Designing a small helical binder for ribosomal protein bS20

How do you grip a surface that is mostly positive charge? Our target, small ribosomal subunit protein bS20 from the FCB group of bacteria, presents helices crowded with arginine and lysine, with a few nonpolar side chains among them. Acids can pair with those charges, but every charge brought into an interface must give up some water.

Here is the target: MAYPLSTKKRIRQAEKSNRRNRHYKSLVRTEIKKFMATESRESGQEKLKKIYSLVDKVAQKGILHKNRAADIKSRLSRHLNTLN

And here is the starting design, a 94-residue minibinder: DEEEEEEEIRIKIKKLFKLARAILDKIEKLLKKEDADLEKIQKLLKQADDILDVIDDILFRSYSNFDELDKKFKKSDKRQEKLVDEFLKKIDKQ

The predicted pose of the binder on its target:
Amino acid sequence: MAYPLSTKKRIRQAEKSNRRNRHYKSLVRTEIKKFMATESRESGQEKLKKIYSLVDKVAQKGILHKNRAADIKSRLSRHLNTLN
Amino acid sequence: DEEEEEEEIRIKIKKLFKLARAILDKIEKLLKKEDADLEKIQKLLKQADDILDVIDDILFRSYSNFDELDKKFKKSDKRQEKLVDEFLKKIDKQ
């Protein structure tokens, strides 16, 4: 019972892609969580710039759908506006 | 109203974790067998991956309220990664 070499390669490539996708999604969630814990509008604005860049990068990689990326940005901007 | 939505999300995610856990447990048992059915293990890994993707998406939409579930997701994701590595090792021994 032997797996063809081409099948092994495909499994490894799929696993590598899956780990990359989950890594970026985890980064986005972590940065969002840090931003949501921020109480200062000044610090929040700085964090939001980095999250916008990260979310755009992740969407450009095809990991997040454009609509999901836009929704994230909209939600975070609304939160920033609640900070004094 | 928000408490009702949060509870519905928690129930849905807990069901998905239970299903994913059962699949991961089965993969682990099959990997211990010397004559493991590698095709079956590959299919189960895909199913677990799909379930974890659904959990990931739900948590992503509800991020601020579910720190405990997010930690549980990361543990489950790491477990799935470990089982894939074990599966690939078993393939390499053929």

Every structure and outcome here comes from computation, and none has been checked by experiment. Each variant is compared with the template, the best design up to that point. Changes are always in the binder, whose second and third helices face the target.

We begin with E39D and D70N. E39, in the second helix, grazes target Y3, while D70, in the third, forms salt bridges with target R29 and K33. The variant is neither a better nor a poorer predicted binder. D39 hydrogen-bonds to Y3, but N70 gives up the salt bridges, so gain and loss may cancel.

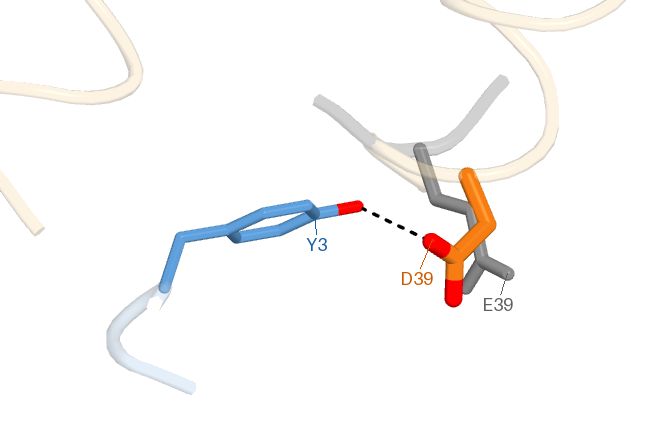
E39D beside target Y3, with the old side chain gray, the new one orange and target residues blue, as in all the close-ups. These views use one predicted model apiece and draw its polar contacts as dashes; the description keeps to bonds found in a majority of the models.

L52Q replaces a second-helix leucine that only brushes target R22. Predicted binding is essentially unchanged. The glutamine finds no steady partner, which suggests a position at the margin of the interface.

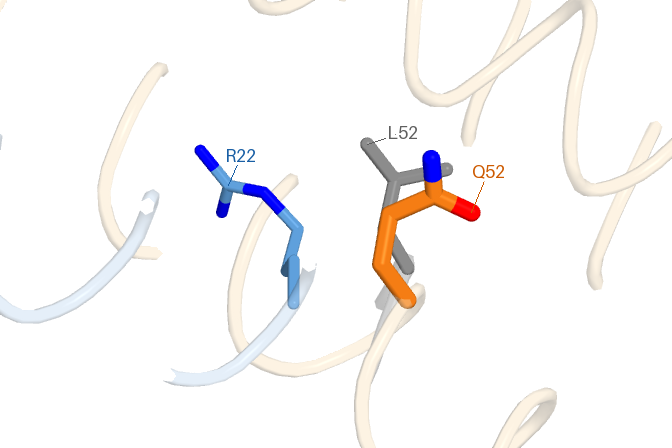
L52Q with target R22.

Now take L52I with F73E, which replaces a third-helix ring lying against target R29. This is a far poorer predicted binder, with no reliable docked arrangement. Losing the ring's packing could outweigh any attraction from the new acid, though isoleucine, less suited to helices than leucine, may share the blame.

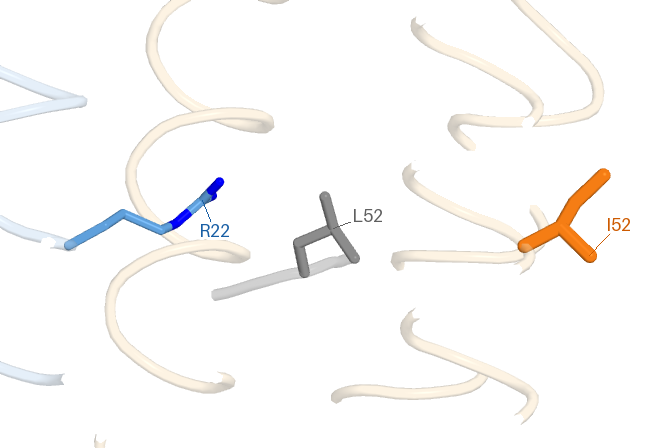
L52I with target R22, overlaid on the template's pose.

Next come Y63D and E81N. Y63, in the loop between those helices, rests on target R75, and E81, in the third helix, pairs with target R19. As a predicted binder, the variant is level with the template. D63 forms a salt bridge with R75, while N81 merely packs on R19, so one ion pair seems to replace another.

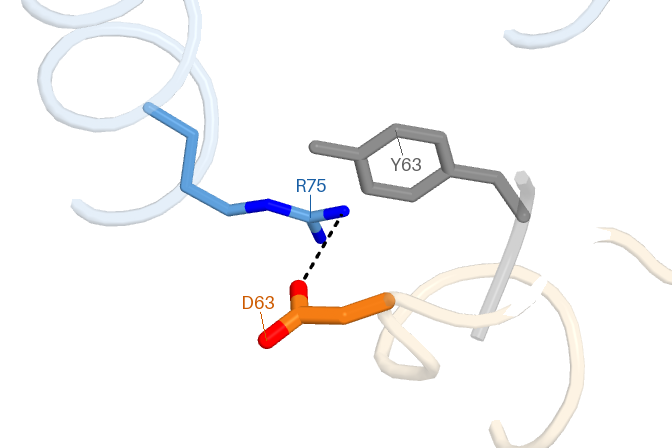
Y63D with target R75, the old binder overlaid on the new pose.

Consider Q42I and D85E. Q42, in the second helix, hydrogen-bonds to target Y3 and packs against I11; D85, in the third, pairs with target R19. The result is a better predicted binder, and both changes enter the template. I42 packs on Y3 and I11, E85 has no steady contact, and binder L59 and S62 gain backbone hydrogen bonds with target R29. A nonpolar side chain plausibly suits that nonpolar patch, although neither change is tested alone.

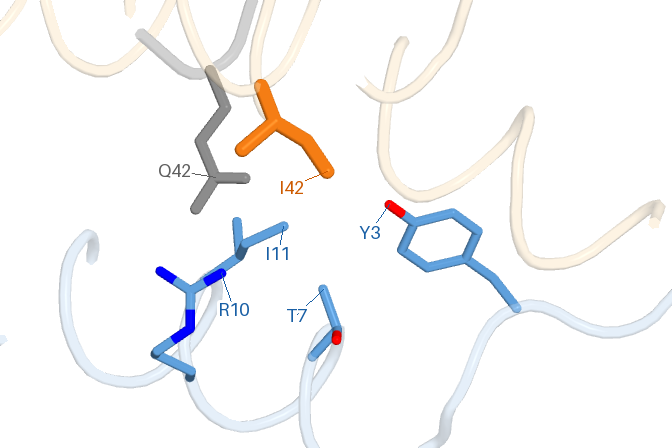
Q42I among target Y3, T7, R10 and I11.

L52F and I91A alter the leucine near target R22 and an isoleucine, late in the third helix, that lies against target Y3 and K8. Together they make a poorer predicted binder. F52 packs on R22, but A91 offers only a backbone hydrogen bond to K8. Alanine is probably too small to cover this patch.

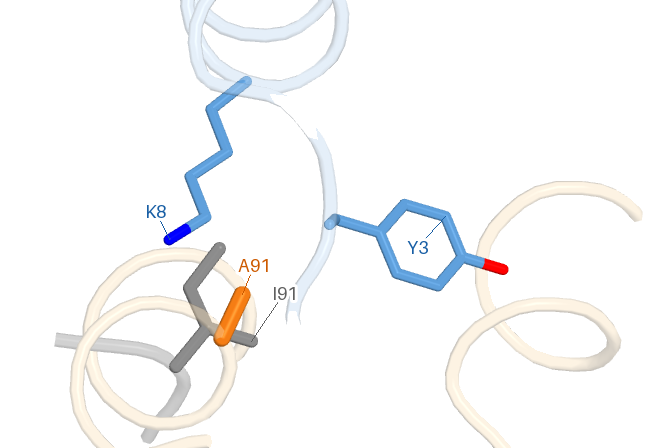
I91A with target Y3 and K8.

With S64Y and D70Q, we change a loop serine that has a backbone hydrogen bond with target R29, and the acid bridging R29 and K33. The predicted binder is again poorer. Y64 has no lasting contact, and Q70 only leans on R29. The missing polar contacts may explain it, though D70 was neutralized earlier without a net cost.

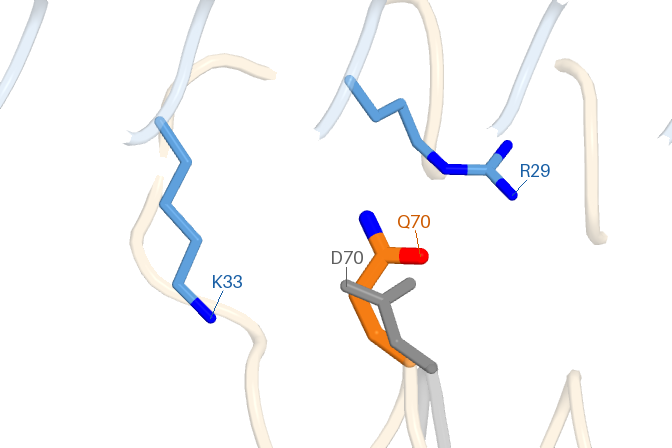
D70Q with target R29 and K33.

Then we have F60Y and L88R. F60, late in the second helix, packs on target K25, V28, L64 and I72; L88, in the third, covers target I11 and R12. The prediction comes out about even. The pose shifts, however: Y60 meets I32, I72 and R75, R88 lies by E15 and the like-charged R19, and binder I42 loses its packing. This looks like a different fit of similar quality.

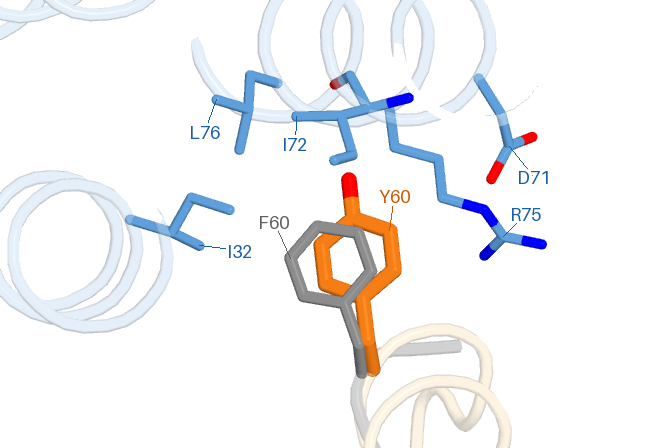
F60Y among target I32, D71, I72, R75 and L76, the old binder overlaid on the new pose.

F60I and I91L revisit that same phenylalanine and the isoleucine on target Y3 and K8. This pair gives a better predicted binder and is carried forward. I60 packs on target K25, R29 and I72, L91 keeps the old contacts, and binder D56 regains a salt bridge with R29, although the backbone bonds to R29 disappear. Both positions stay nonpolar, so better shape matching is a reasonable guess.

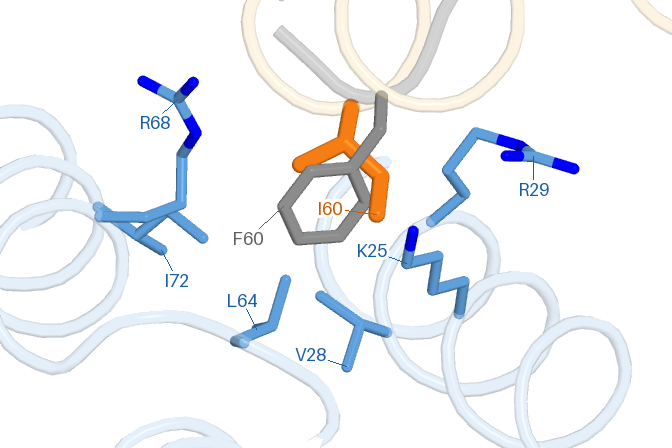
F60I among target K25, V28, R29, L64, R68 and I72.

What about D57R and F73M? D57, in the second helix, pairs with target K25, and F73 now rests on target R22. The variant is a much poorer predicted binder. R57 lies against target R68, and M73 moves to R29. Reversing a charge against so positive a surface is probably costly, though this is also another setback that involves removing F73.

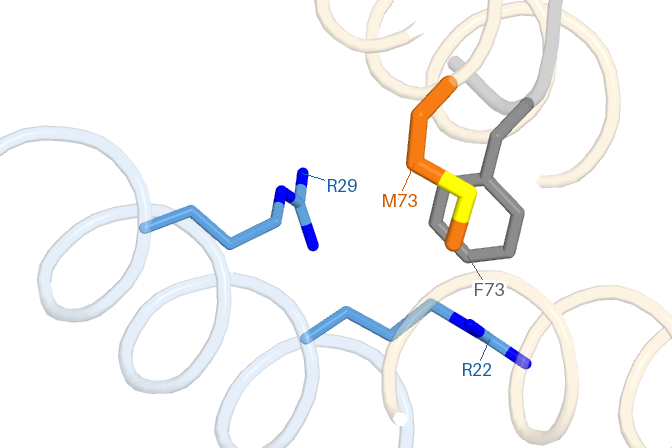
F73M with target R22 and R29.

D49N changes a second-helix aspartate that hydrogen-bonds to target N18 and forms a salt bridge with R22. We get a far better predicted binder, which becomes the template. N49 hydrogen-bonds to both residues, the backbone bonds from binder L59 and S62 to target R29 return, and binder Y63 gains packing on target M36. Here the credit belongs to a single change. With other acids available to R22, a neutral amide may keep the hydrogen bonding while shedding water more easily and easing repulsion among the binder's carboxylates.

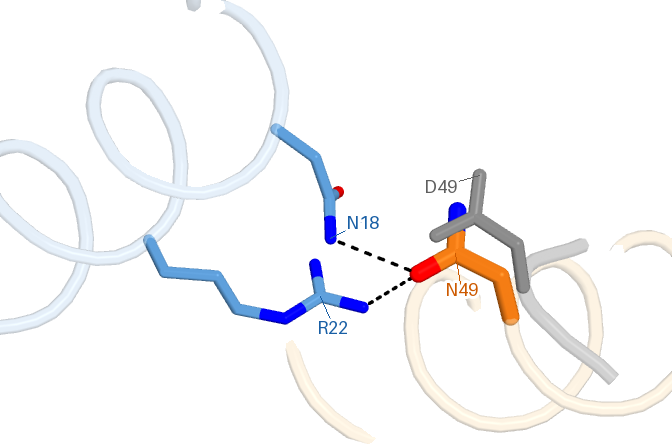
D49N with target N18 and R22.

We return to Y63D and E81N. E81 still pairs with target R19, while Y63 now nestles against target I32, M36, R75 and L76. This time the variant is a far poorer predicted binder. D63 touches only R75, N81 loses the salt bridge, and the backbone bonds to target R29 go. The tyrosine apparently has more to lose on this template, so the same changes can cost more as an interface matures.

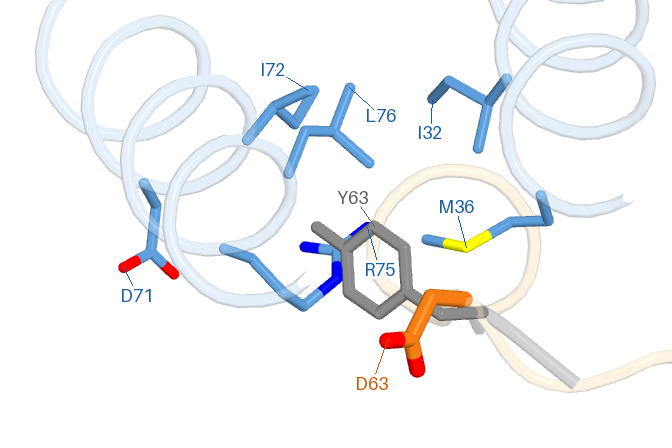
Y63D among target I32, M36, D71, I72, R75 and L76.

Now E81N is joined by D70E, changing the acids paired with target R19 and with R29 and K33, respectively. A poorer predicted binder results. E70 keeps the salt bridge to K33 but only packs on R29, and both N81 and binder D77 lose their pairing with R19. Leaving these arginines less well compensated is a likely cause.

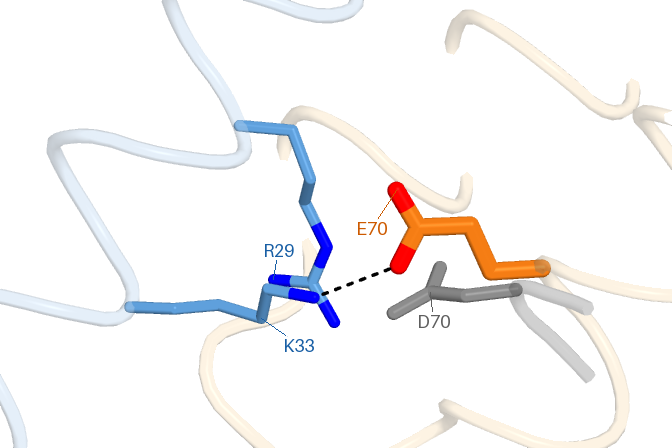
D70E with target R29 and K33.

Q80H and L88F both lie in the third helix, where Q80 has no steady contact and L88 covers target I11 and R12. Predicted binding hardly moves. H80 skims target E15 and R19, and F88 extends its packing to E15, but binder L38 and I42 slip off target Y3. The larger ring seems to redistribute packing without improving it.

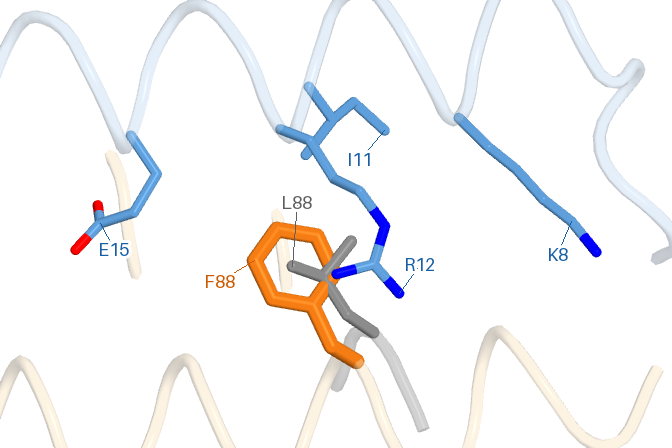
L88F among target K8, I11, R12 and E15.

E39K reverses the charge of a residue lying against target Y3. The variant is an equally good predicted binder. Lysine packs on Y3 too, suggesting that charge matters little at this edge.

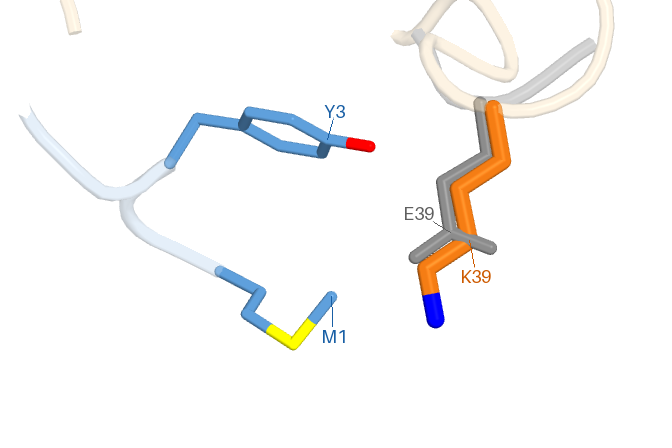
E39K with target M1 and Y3.

R61N and L88F change a second-helix arginine pressed against the like-charged target R68, and the leucine on target I11 and R12. The combination is a poorer predicted binder. N61 hydrogen-bonds to R68 and F88 again reaches E15, but the backbone bonds from binder L59 and S62 to target R29 vanish. Since L88F was tolerated earlier, R61N may be unsettling the loop, despite removing an apparent repulsion.

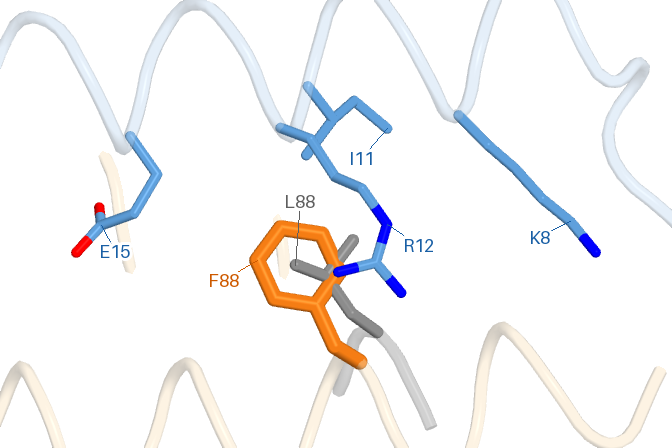
L88F with target K8, I11, R12 and E15.

Take I42A and D77P. I42 packs on target Y3 and I11, and D77, within the third helix, pairs with target R19 and R22. This is a much poorer predicted binder, for which no dependable pose emerges. Alanine presumably leaves a gap, while proline removes an acid and probably distorts the helix.

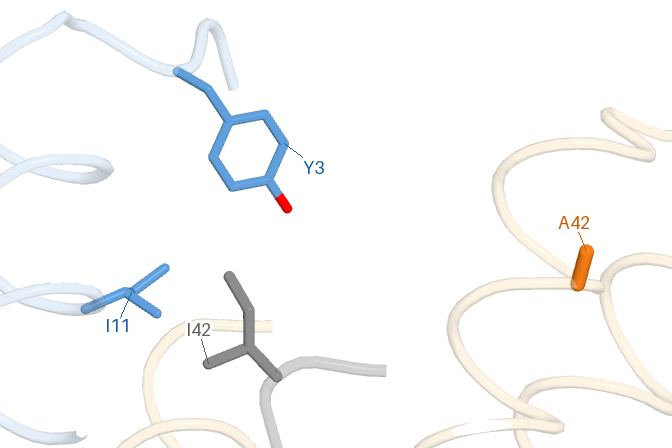
I42A with target Y3 and I11, overlaid on the template's pose.

D53P replaces a second-helix acid paired with target R22. The predicted binder is far poorer. P53 scarcely reaches target R22 or K25, and binder N49 and D56 also lose their bonds to R22. Proline lacks a backbone NH, so a disturbed helix may explain why its neighbors suffer too.

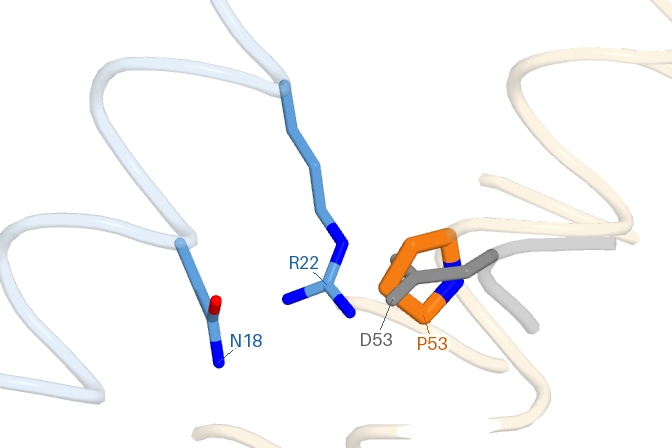
D53P with target N18 and R22.

The best design overall is the D49N variant, which also carries Q42I, D85E, F60I and I91L. It is a far better predicted binder than the starting design, with a confidently modelled interface.

Its sequence is: DEEEEEEEIRIKIKKLFKLARAILDKIEKLLKKEDADLEKIIKLLKQANDILDVIDDILIRSYSNFDELDKKFKKSDKRQEKLVEEFLKKLDKQ

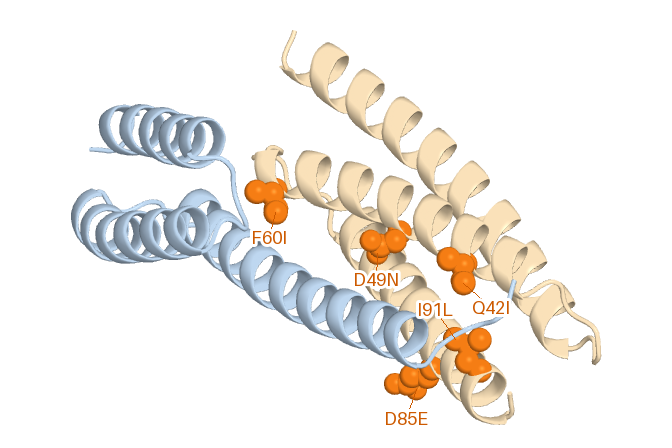
The final complex, with the target pale blue, the binder pale orange and side chains that differ from the start as orange spheres.

So what does this target want? The predictions favor nonpolar cover at both ends of the site: binder I42, L88 and L91 around target Y3, K8, I11 and R12, and I60 near target K25, with Y63 on target I32, M36, R75 and L76. In between, they favor a neutral amide at binder position 49 for target N18 and R22, the ring of F73, and acids at 53, 56, 57, 70, 77 and 81 facing the target's arginines and lysines, though most of this rests on paired changes. Binder position 39 is forgiving. The predictions argue against prolines within the helices, alanine at packing positions, a positive charge at 57, and trading away a well-seated Y63 for an acid.